# Mutations in a 70-residue minibinder against a pyridoxamine 5'-phosphate oxidase domain protein

The target is a pyridoxamine 5'-phosphate oxidase N-terminal domain-containing protein from unclassified Chloroflexota.

Target sequence: MNTKRAKRKRTSASATPRRGRPTMPEGYISAKSARGMVPWSRAQELLQGASGYWLSTTDPDGAPHLVQQWGAWINDRWFFEGSPEARWARNLARDPRAVMSVERGSEIVIVYGTVRLGVKEERDILEDVARSYVKKYGRGYDYKPTADEFETRGINALVPSKALSWDVKTFGKSPTRFLFAAEP

Starting binder sequence: GLTPVEKADIAKYREIMARLKKHPSLAKFAENPFAVDIDPKLHEAMMEFLKTLTEEEKRIFWRYAIGSQD

In silico complex, binder last:
Amino acid sequence: MNTKRAKRKRTSASATPRRGRPTMPEGYISAKSARGMVPWSRAQELLQGASGYWLSTTDPDGAPHLVQQWGAWINDRWFFEGSPEARWARNLARDPRAVMSVERGSEIVIVYGTVRLGVKEERDILEDVARSYVKKYGRGYDYKPTADEFETRGINALVPSKALSWDVKTFGKSPTRFLFAAEP
Amino acid sequence: GLTPVEKADIAKYREIMARLKKHPSLAKFAENPFAVDIDPKLHEAMMEFLKTLTEEEKRIFWRYAIGSQD
Repeated sequence: MNTKRAKRKRTSASATPRRGRPTMPEGYISAKSARGMVPWSRAQELLQGASGYWLSTTDPDGAPHLVQQWGAWINDRWFFEGSPEARWARNLARDPRAVMSVERGSEIVIVYGTVRLGVKEERDILEDVARSYVKKYGRGYDYKPTADEFETRGINALVPSKALSWDVKTFGKSPTRFLFAAEP
Repeated sequence: GLTPVEKADIAKYREIMARLKKHPSLAKFAENPFAVDIDPKLHEAMMEFLKTLTEEEKRIFWRYAIGSQD
């Protein structure tokens, strides 16, 4: 069947985040030109293609907490799920600030933002999230969640404020910062 | 506060985990859920165990298993 029945979100790629150089300590030499910076499309490829994501949250005493998650990068948000009893979930209920990171070989993306727990999303977004989960986890784990289940049970979304990316192989020129527009 | 759906899901997840912990080959998986990625015999046994679950139970199991170790 090759029908274009249900409308997938075809224009989810909103405005590209503003790209620039990371802030450096005083006295450090940083590249001034854009040459060698990571394109946002490449950072998106890493975020979209990852199966495992590292999630950092803040414990009640301010200490960092780190856990690995499954998830999907859709519409410039990171969607993930899990038990509301988990430490990261209790942490985020108190303090929604979070950091997520992925790596592939020498390439790294770090995303800073805030998590909205159990959000209500548009159906077409939930269908894209489900499709991503089935692609990543369906064969090896027999895990095939549906958009109906995400709608009924809720899903979490990290809303980015900034991201950092680089390739260790080209570290002299690749470090890049992406700044996201605040949500309306 | 937990929603009614969350309360029901957590109760089901705990039931599934209790069965897993009593499984002759899979008790080790309850201690290390990533062992299925390293040990092919554990992976095969886990897939057979999952076949005993309904589709909804499998979805509840994975939703609540990943990232829950503390």

All structures and binding outcomes described here are predicted, and none has been measured.

(1) L2Y/R14E is expected to enhance affinity over the starting binder. In the binder's N-terminal loop, L2 rests on target P84, whereas Y2 covers both P84 and E85. In helix 1, R14E replaces a salt bridge to target E85 with a nearby like charge, which would ordinarily be unfavorable. The broader tyrosine contact may outweigh that cost, but neither mutation is tested alone. This candidate becomes the working design.

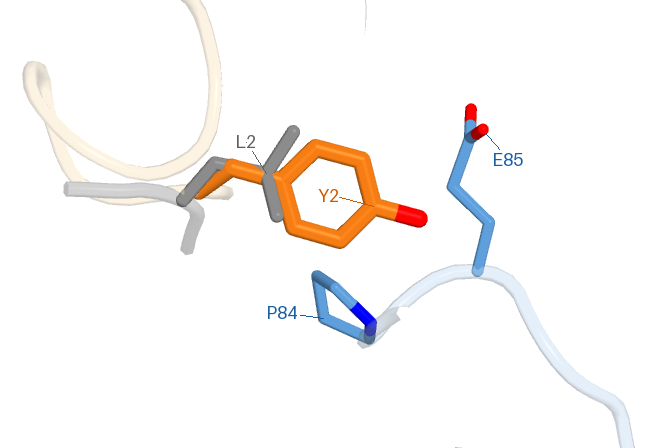
Binder mutation L2Y beside target P84 and E85, with the old side chain gray, the new one orange and target residues blue. Each close-up shows one of several predicted models, with close polar atoms joined by dashes; the text goes by what most predictions agree on, which may be fewer bonds.

(2) V5I/H23Y is also expected to enhance affinity. Binder position 5, in helix 1, lies against target R153 before and after, and isoleucine may cover more of that arginine's aliphatic stem. Loop position 23 makes no lasting target contact as either residue. Although binder E56 loses its salt bridge to R153, both mutations are carried forward.

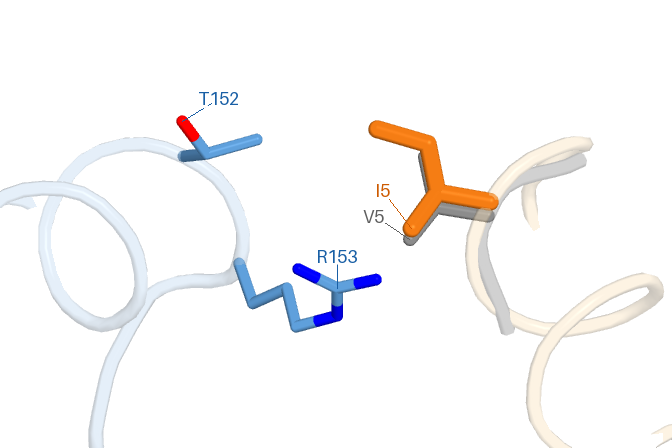
Binder mutation V5I with target T152 and R153.

(3) W62I/G67L is expected to reduce affinity greatly. Binder W62, in helix 5, sits among target W70, Y141 and Y143 and hydrogen-bonds to the Y141 backbone; the smaller isoleucine loses Y141 altogether. In the binder's C-terminal loop, L67 gains contacts with target W70 and E81, but its backbone hydrogen bond moves from target W88 to Q69. A poorly filled aromatic site, a shifted loop or both could be responsible. Neither mutation is kept.

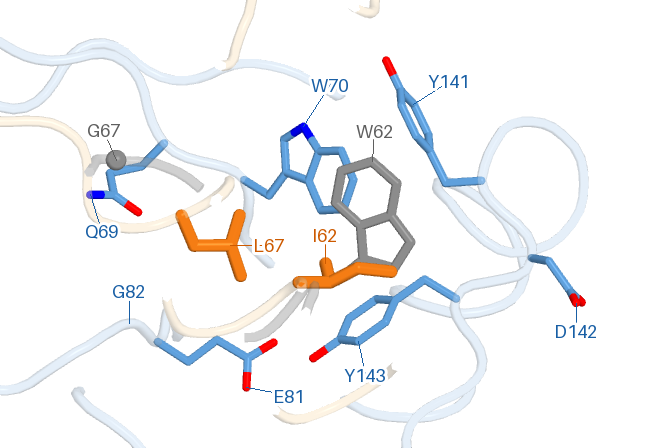
Binder mutations W62I/G67L among target Q69, W70, E81, Y141 and Y143.

(4) Y2S/I66P is expected to reduce affinity. Serine only grazes target P84 and no longer reaches E85. In the binder's C-terminal loop, proline keeps the contact of I66 with target W70 but loses Q69, and it also restricts the backbone. Both sites give up packing, so either may contribute, and the working design is unchanged.

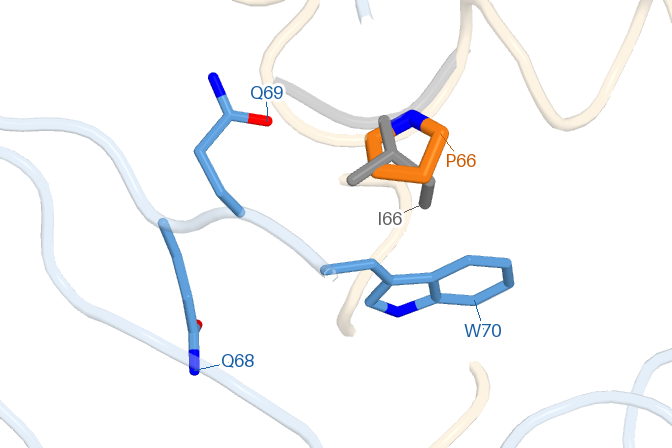
Binder mutation I66P near target Q68, Q69 and W70.

(5) With Y2F/I10A, the expected effect is reduced affinity. Phenylalanine preserves the contacts with target P84 and E85, while alanine in helix 1 scarcely reaches E85, against which I10 rests. The shortened side chain is the more visible explanation, although removal of the tyrosine hydroxyl may also matter. The candidate is set aside.

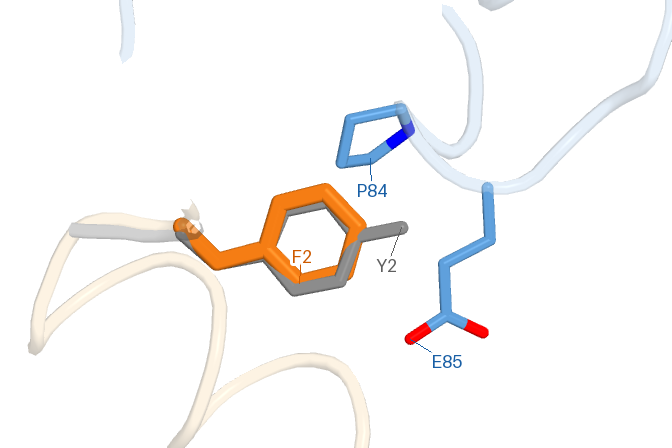
Binder mutation Y2F beside target P84 and E85.

(6) Y2L/E6Q is expected to leave affinity about the same. Leucine here touches both target P84 and E85, and glutamine in helix 1 lies on P84 as glutamate does. Unless the two effects cancel, this suggests that neither a ring at binder position 2 nor a charge at position 6 is essential. The working design retains Y2 and E6.

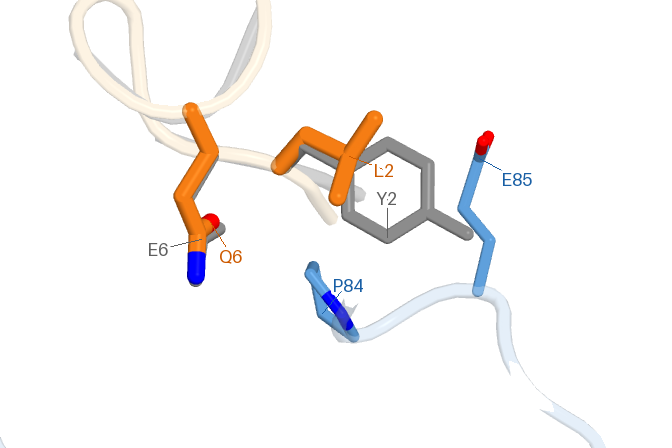
Binder mutations Y2L/E6Q with target P84 and E85.

(7) L50D/Y64A is expected to reduce affinity sharply. Binder L50, in helix 4, only brushes target Y141 and D142, and aspartate puts a negative charge beside the acidic D142. In helix 5, alanine removes the ring that covers target S83 and P84. Binder R59 also loses contact with target Y143 and P145. Repulsion and lost packing are both plausible causes, and neither mutation is adopted.

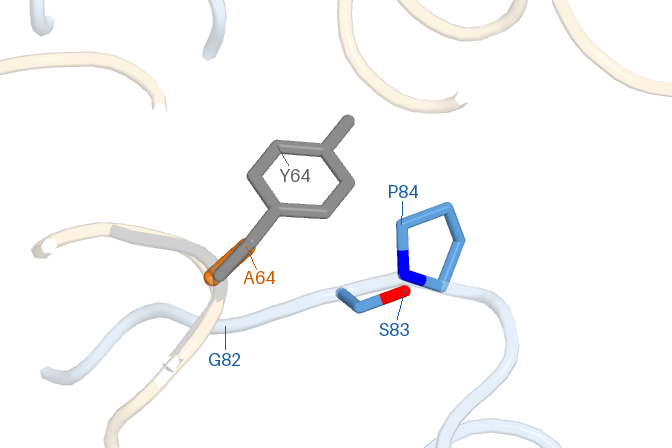
Binder mutation Y64A facing target G82, S83 and P84.

(8) L50R/I66W is expected to reduce affinity by a wide margin. Arginine reaches target Y141, but binder M47 loses its contact with that ring and binder H43 its hydrogen bond to the target G140 backbone. Tryptophan at position 66 keeps target W70 and loses Q69. The larger side chains may disturb an existing fit, and the working design stands.

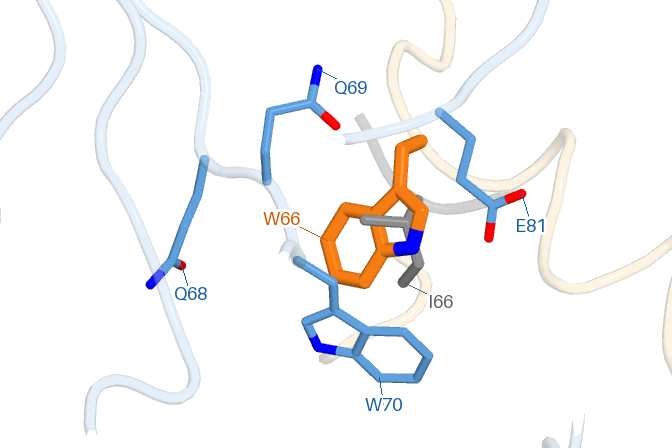
Binder mutation I66W with target Q68, Q69, W70 and E81.

(9) For I10E/I66F, a large reduction in affinity is expected. Binder E10 exchanges packing on target E85 for a hydrogen bond to S83, while binder R63 loses its hydrogen bond to the target R153 backbone. F66, like proline and tryptophan before it, touches target W70 but not Q69. The pattern suggests that isoleucine's branched shape suits this site, though each replacement comes with a second mutation. The candidate is dropped.

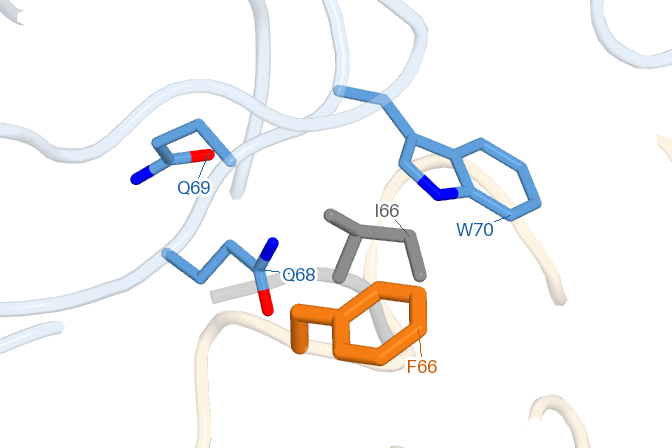
Binder mutation I66F near target Q68, Q69 and W70.

(10) I5F/D9Y is expected to reduce affinity strongly. In the working design, helix 1 holds target R153 in two ways, through packing by I5 and a salt bridge from D9. Phenylalanine lies on target T152 instead, and tyrosine touches R153 without offering a countercharge. Dismantling this paired arrangement probably explains the result, and I5 and D9 stay.

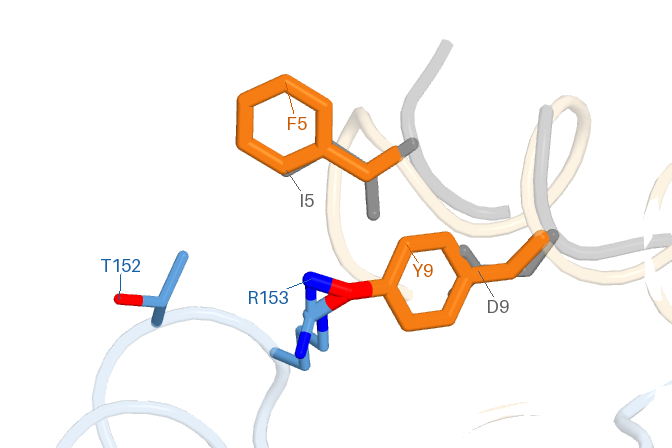
Binder mutations I5F/D9Y beside target T152 and R153.

(11) R59Q/R63P is expected to reduce affinity greatly. In the working design, these helix 5 arginines form salt bridges, R59 with target E149 and R63 with target E81, and R63 also hydrogen-bonds to the target backbone at R153 and G154. The candidate cannot be placed reliably on the target, so its contacts are unknown. Losing both charges and putting proline into a helix are plausible causes. Both arginines are retained.

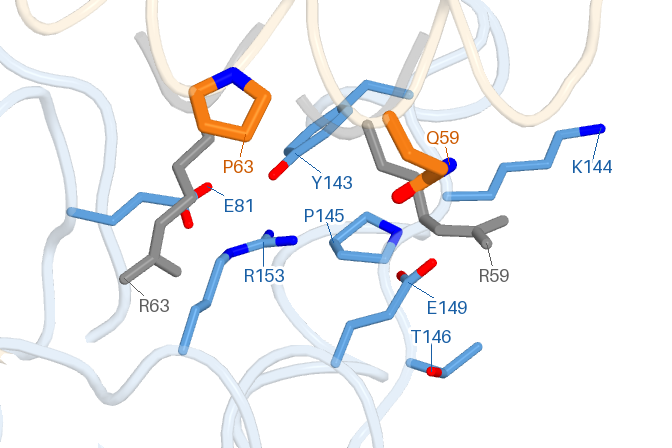
Binder mutations R59Q/R63P with target E81, Y143, E149 and R153.

(12) D9Q/D70Y is expected to bring a steep reduction in affinity. Neutral glutamine loses the salt bridge to target R153, binder I5 leaves that residue, and binder R63 loses its hydrogen bonds to the target R153 and G154 backbone. At the binder's C-terminus, Y70 trades packing on target R87 for a backbone hydrogen bond to it and a contact with V67. These gains apparently do not offset the losses around R153, and the candidate is not kept.

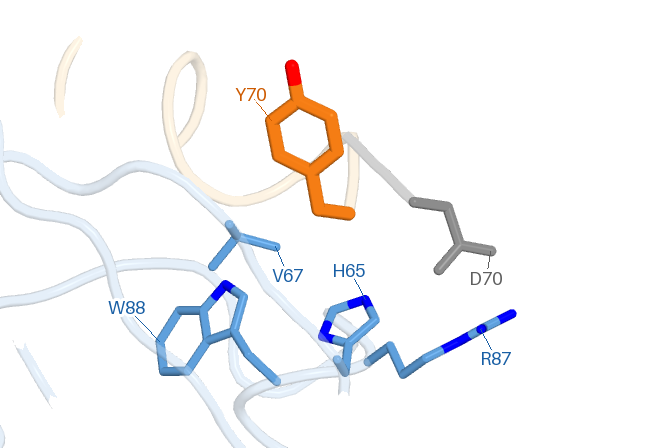
Binder mutation D70Y among target H65, V67, R87 and W88.

(13) Y2F/D9E is expected to reduce affinity. Phenylalanine again covers target P84 and E85, and glutamate preserves the salt bridge to target R153. Even so, binder I5 and R63 lose the same contacts as in the preceding candidate. Side-chain length may therefore matter at position 9 as well as charge, although a cost from Y2F cannot be excluded. The working design is unchanged.

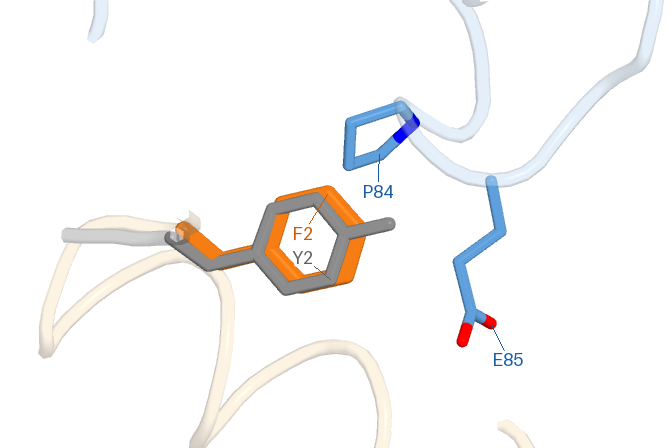
Binder mutation Y2F with target P84 and E85.

(14) I38T/L50V is expected to enhance affinity. Binder position 38, in helix 3, has no persistent target contact in either form, and valine, like leucine, only skims target Y141 and D142, so direct contacts do not explain the result. Elsewhere, binder H43 gains packing on target Y141, binder M47 meets target G140, and binder R63 forms a backbone hydrogen bond with target G82, while binder R59 leaves target P145. The helices may settle differently against the target. Both mutations enter the working design.

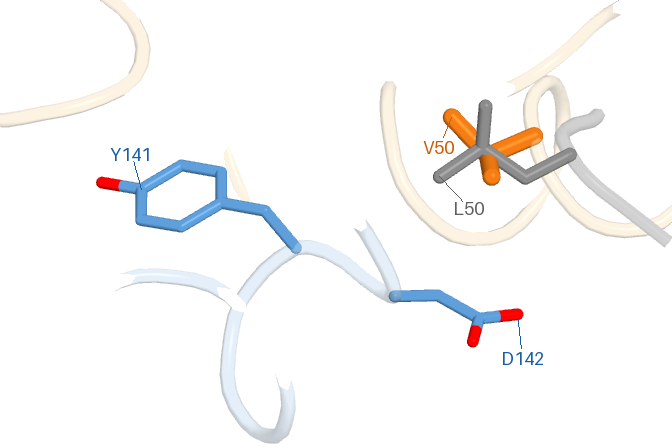
Binder mutation L50V near target Y141 and D142.

(15) Y2W/E6V is expected to have little effect on affinity. Tryptophan spans target P84 and E85 as tyrosine does, and valine rests on target P84 and R153, where E6 now only grazes P84. However, binder I10 shifts from target E85 to S83, binder Y64 leaves P84, and binder R63 loses its hydrogen bond to R153. Gains and losses may balance, and the mutations are not carried forward.

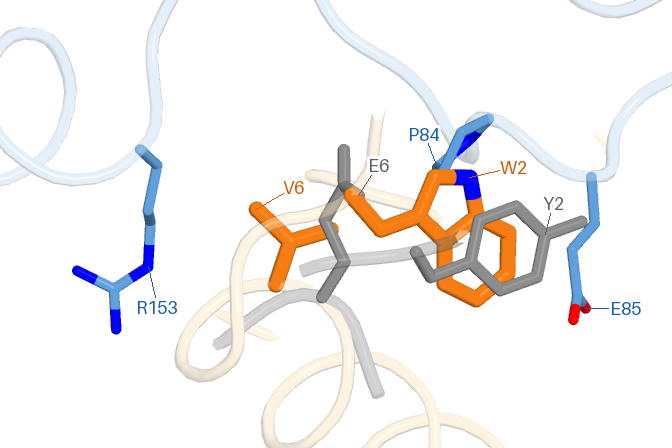
Binder mutations Y2W/E6V with target P84, E85 and R153.

(16) F34S/V50R is expected to reduce affinity substantially. Binder F34, in helix 3, lies across target Q68 and W70, whereas serine hardly reaches Q68. R50 forms a salt bridge with target D142, yet this does not rescue the candidate. The missing ring is a likely cost, and arginine may itself fit poorly, as candidate 8 also suggests. The working design keeps F34 and V50.

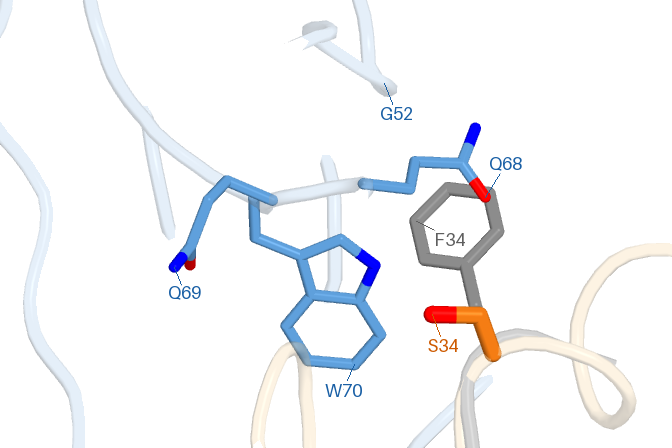
Binder mutation F34S beside target G52, Q68, Q69 and W70.

(17) With M47Y/V50K, affinity is expected to be much reduced. Binder M47, in helix 4, lies against target G140 and Y141, but tyrosine finds no stable contact, and binder H43 also loses both residues. Lysine adds a hydrogen bond to the target Y141 backbone. Every charged residue tried at position 50 accompanies a large predicted loss, which suggests a nonpolar preference, although none is tested alone. The candidate is set aside.

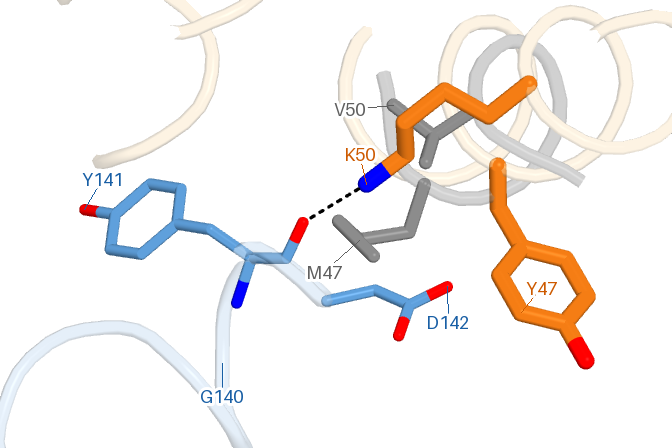
Binder mutations M47Y/V50K facing target G140, Y141 and D142.

(18) V36T/Y64Q is expected to reduce affinity. In helix 3, the more polar threonine gives up most of valine's contact with target Y141. Glutamine at position 64 keeps target S83 but loses P84, and the neighboring binder R63 loses its hydrogen bonds to target G82, R153 and G154. Together with candidate 7, this suggests that the Y64 ring helps seat helix 5. Neither mutation is adopted.

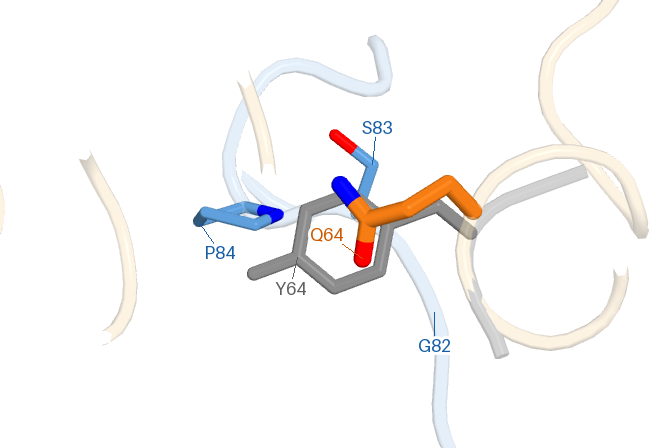
Binder mutation Y64Q with target G82, S83 and P84.

The best design overall is candidate 14, which carries L2Y/V5I/R14E/H23Y/I38T/L50V. Together these mutations are expected to enhance affinity greatly over the starting binder, and the interface is predicted with confidence.

Final binder sequence: GYTPIEKADIAKYEEIMARLKKYPSLAKFAENPFAVDTDPKLHEAMMEFVKTLTEEEKRIFWRYAIGSQD

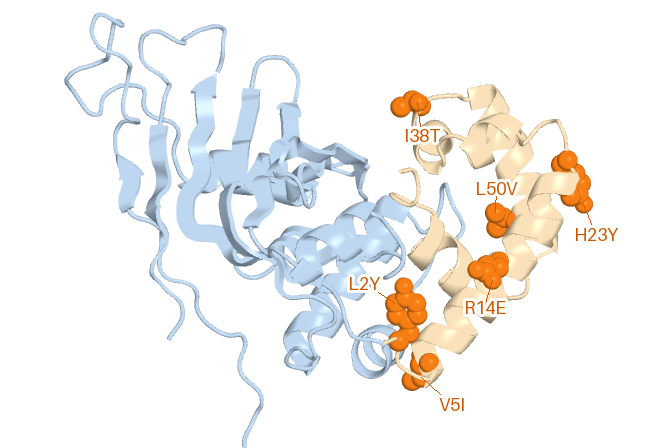
The final complex, with the target pale blue, the binder pale orange and side chains that differ from the start as orange spheres.

Because the mutations come in pairs, preferences at single positions remain inferences. The predictions favor an interface centered on binder helix 5, with tryptophan at 62 against target W70, Y141 and Y143, arginines at 59 and 63 opposite target E149 and E81, and tyrosine at 64 over target S83 and P84. In the following binder loop, they favor isoleucine at 66, spanning target Q69 and W70, and glycine at 67.

Target R153 appears best served by a short acidic side chain at binder position 9 and a branched aliphatic one at 5. The target's P84 and E85 accept a range of large hydrophobic residues at binder position 2, supported by isoleucine at 10. Binder F34 supplies a ring for target Q68 and W70, while binder V36, H43 and M47 gather around target Y141, with a compact nonpolar residue nearby at 50. The predictions disfavor shrinking the binder's aromatic residues at 34, 62 and 64, lengthening or neutralizing D9, placing a charge at 50, and introducing proline at 63 or 66 or an aromatic ring at 66.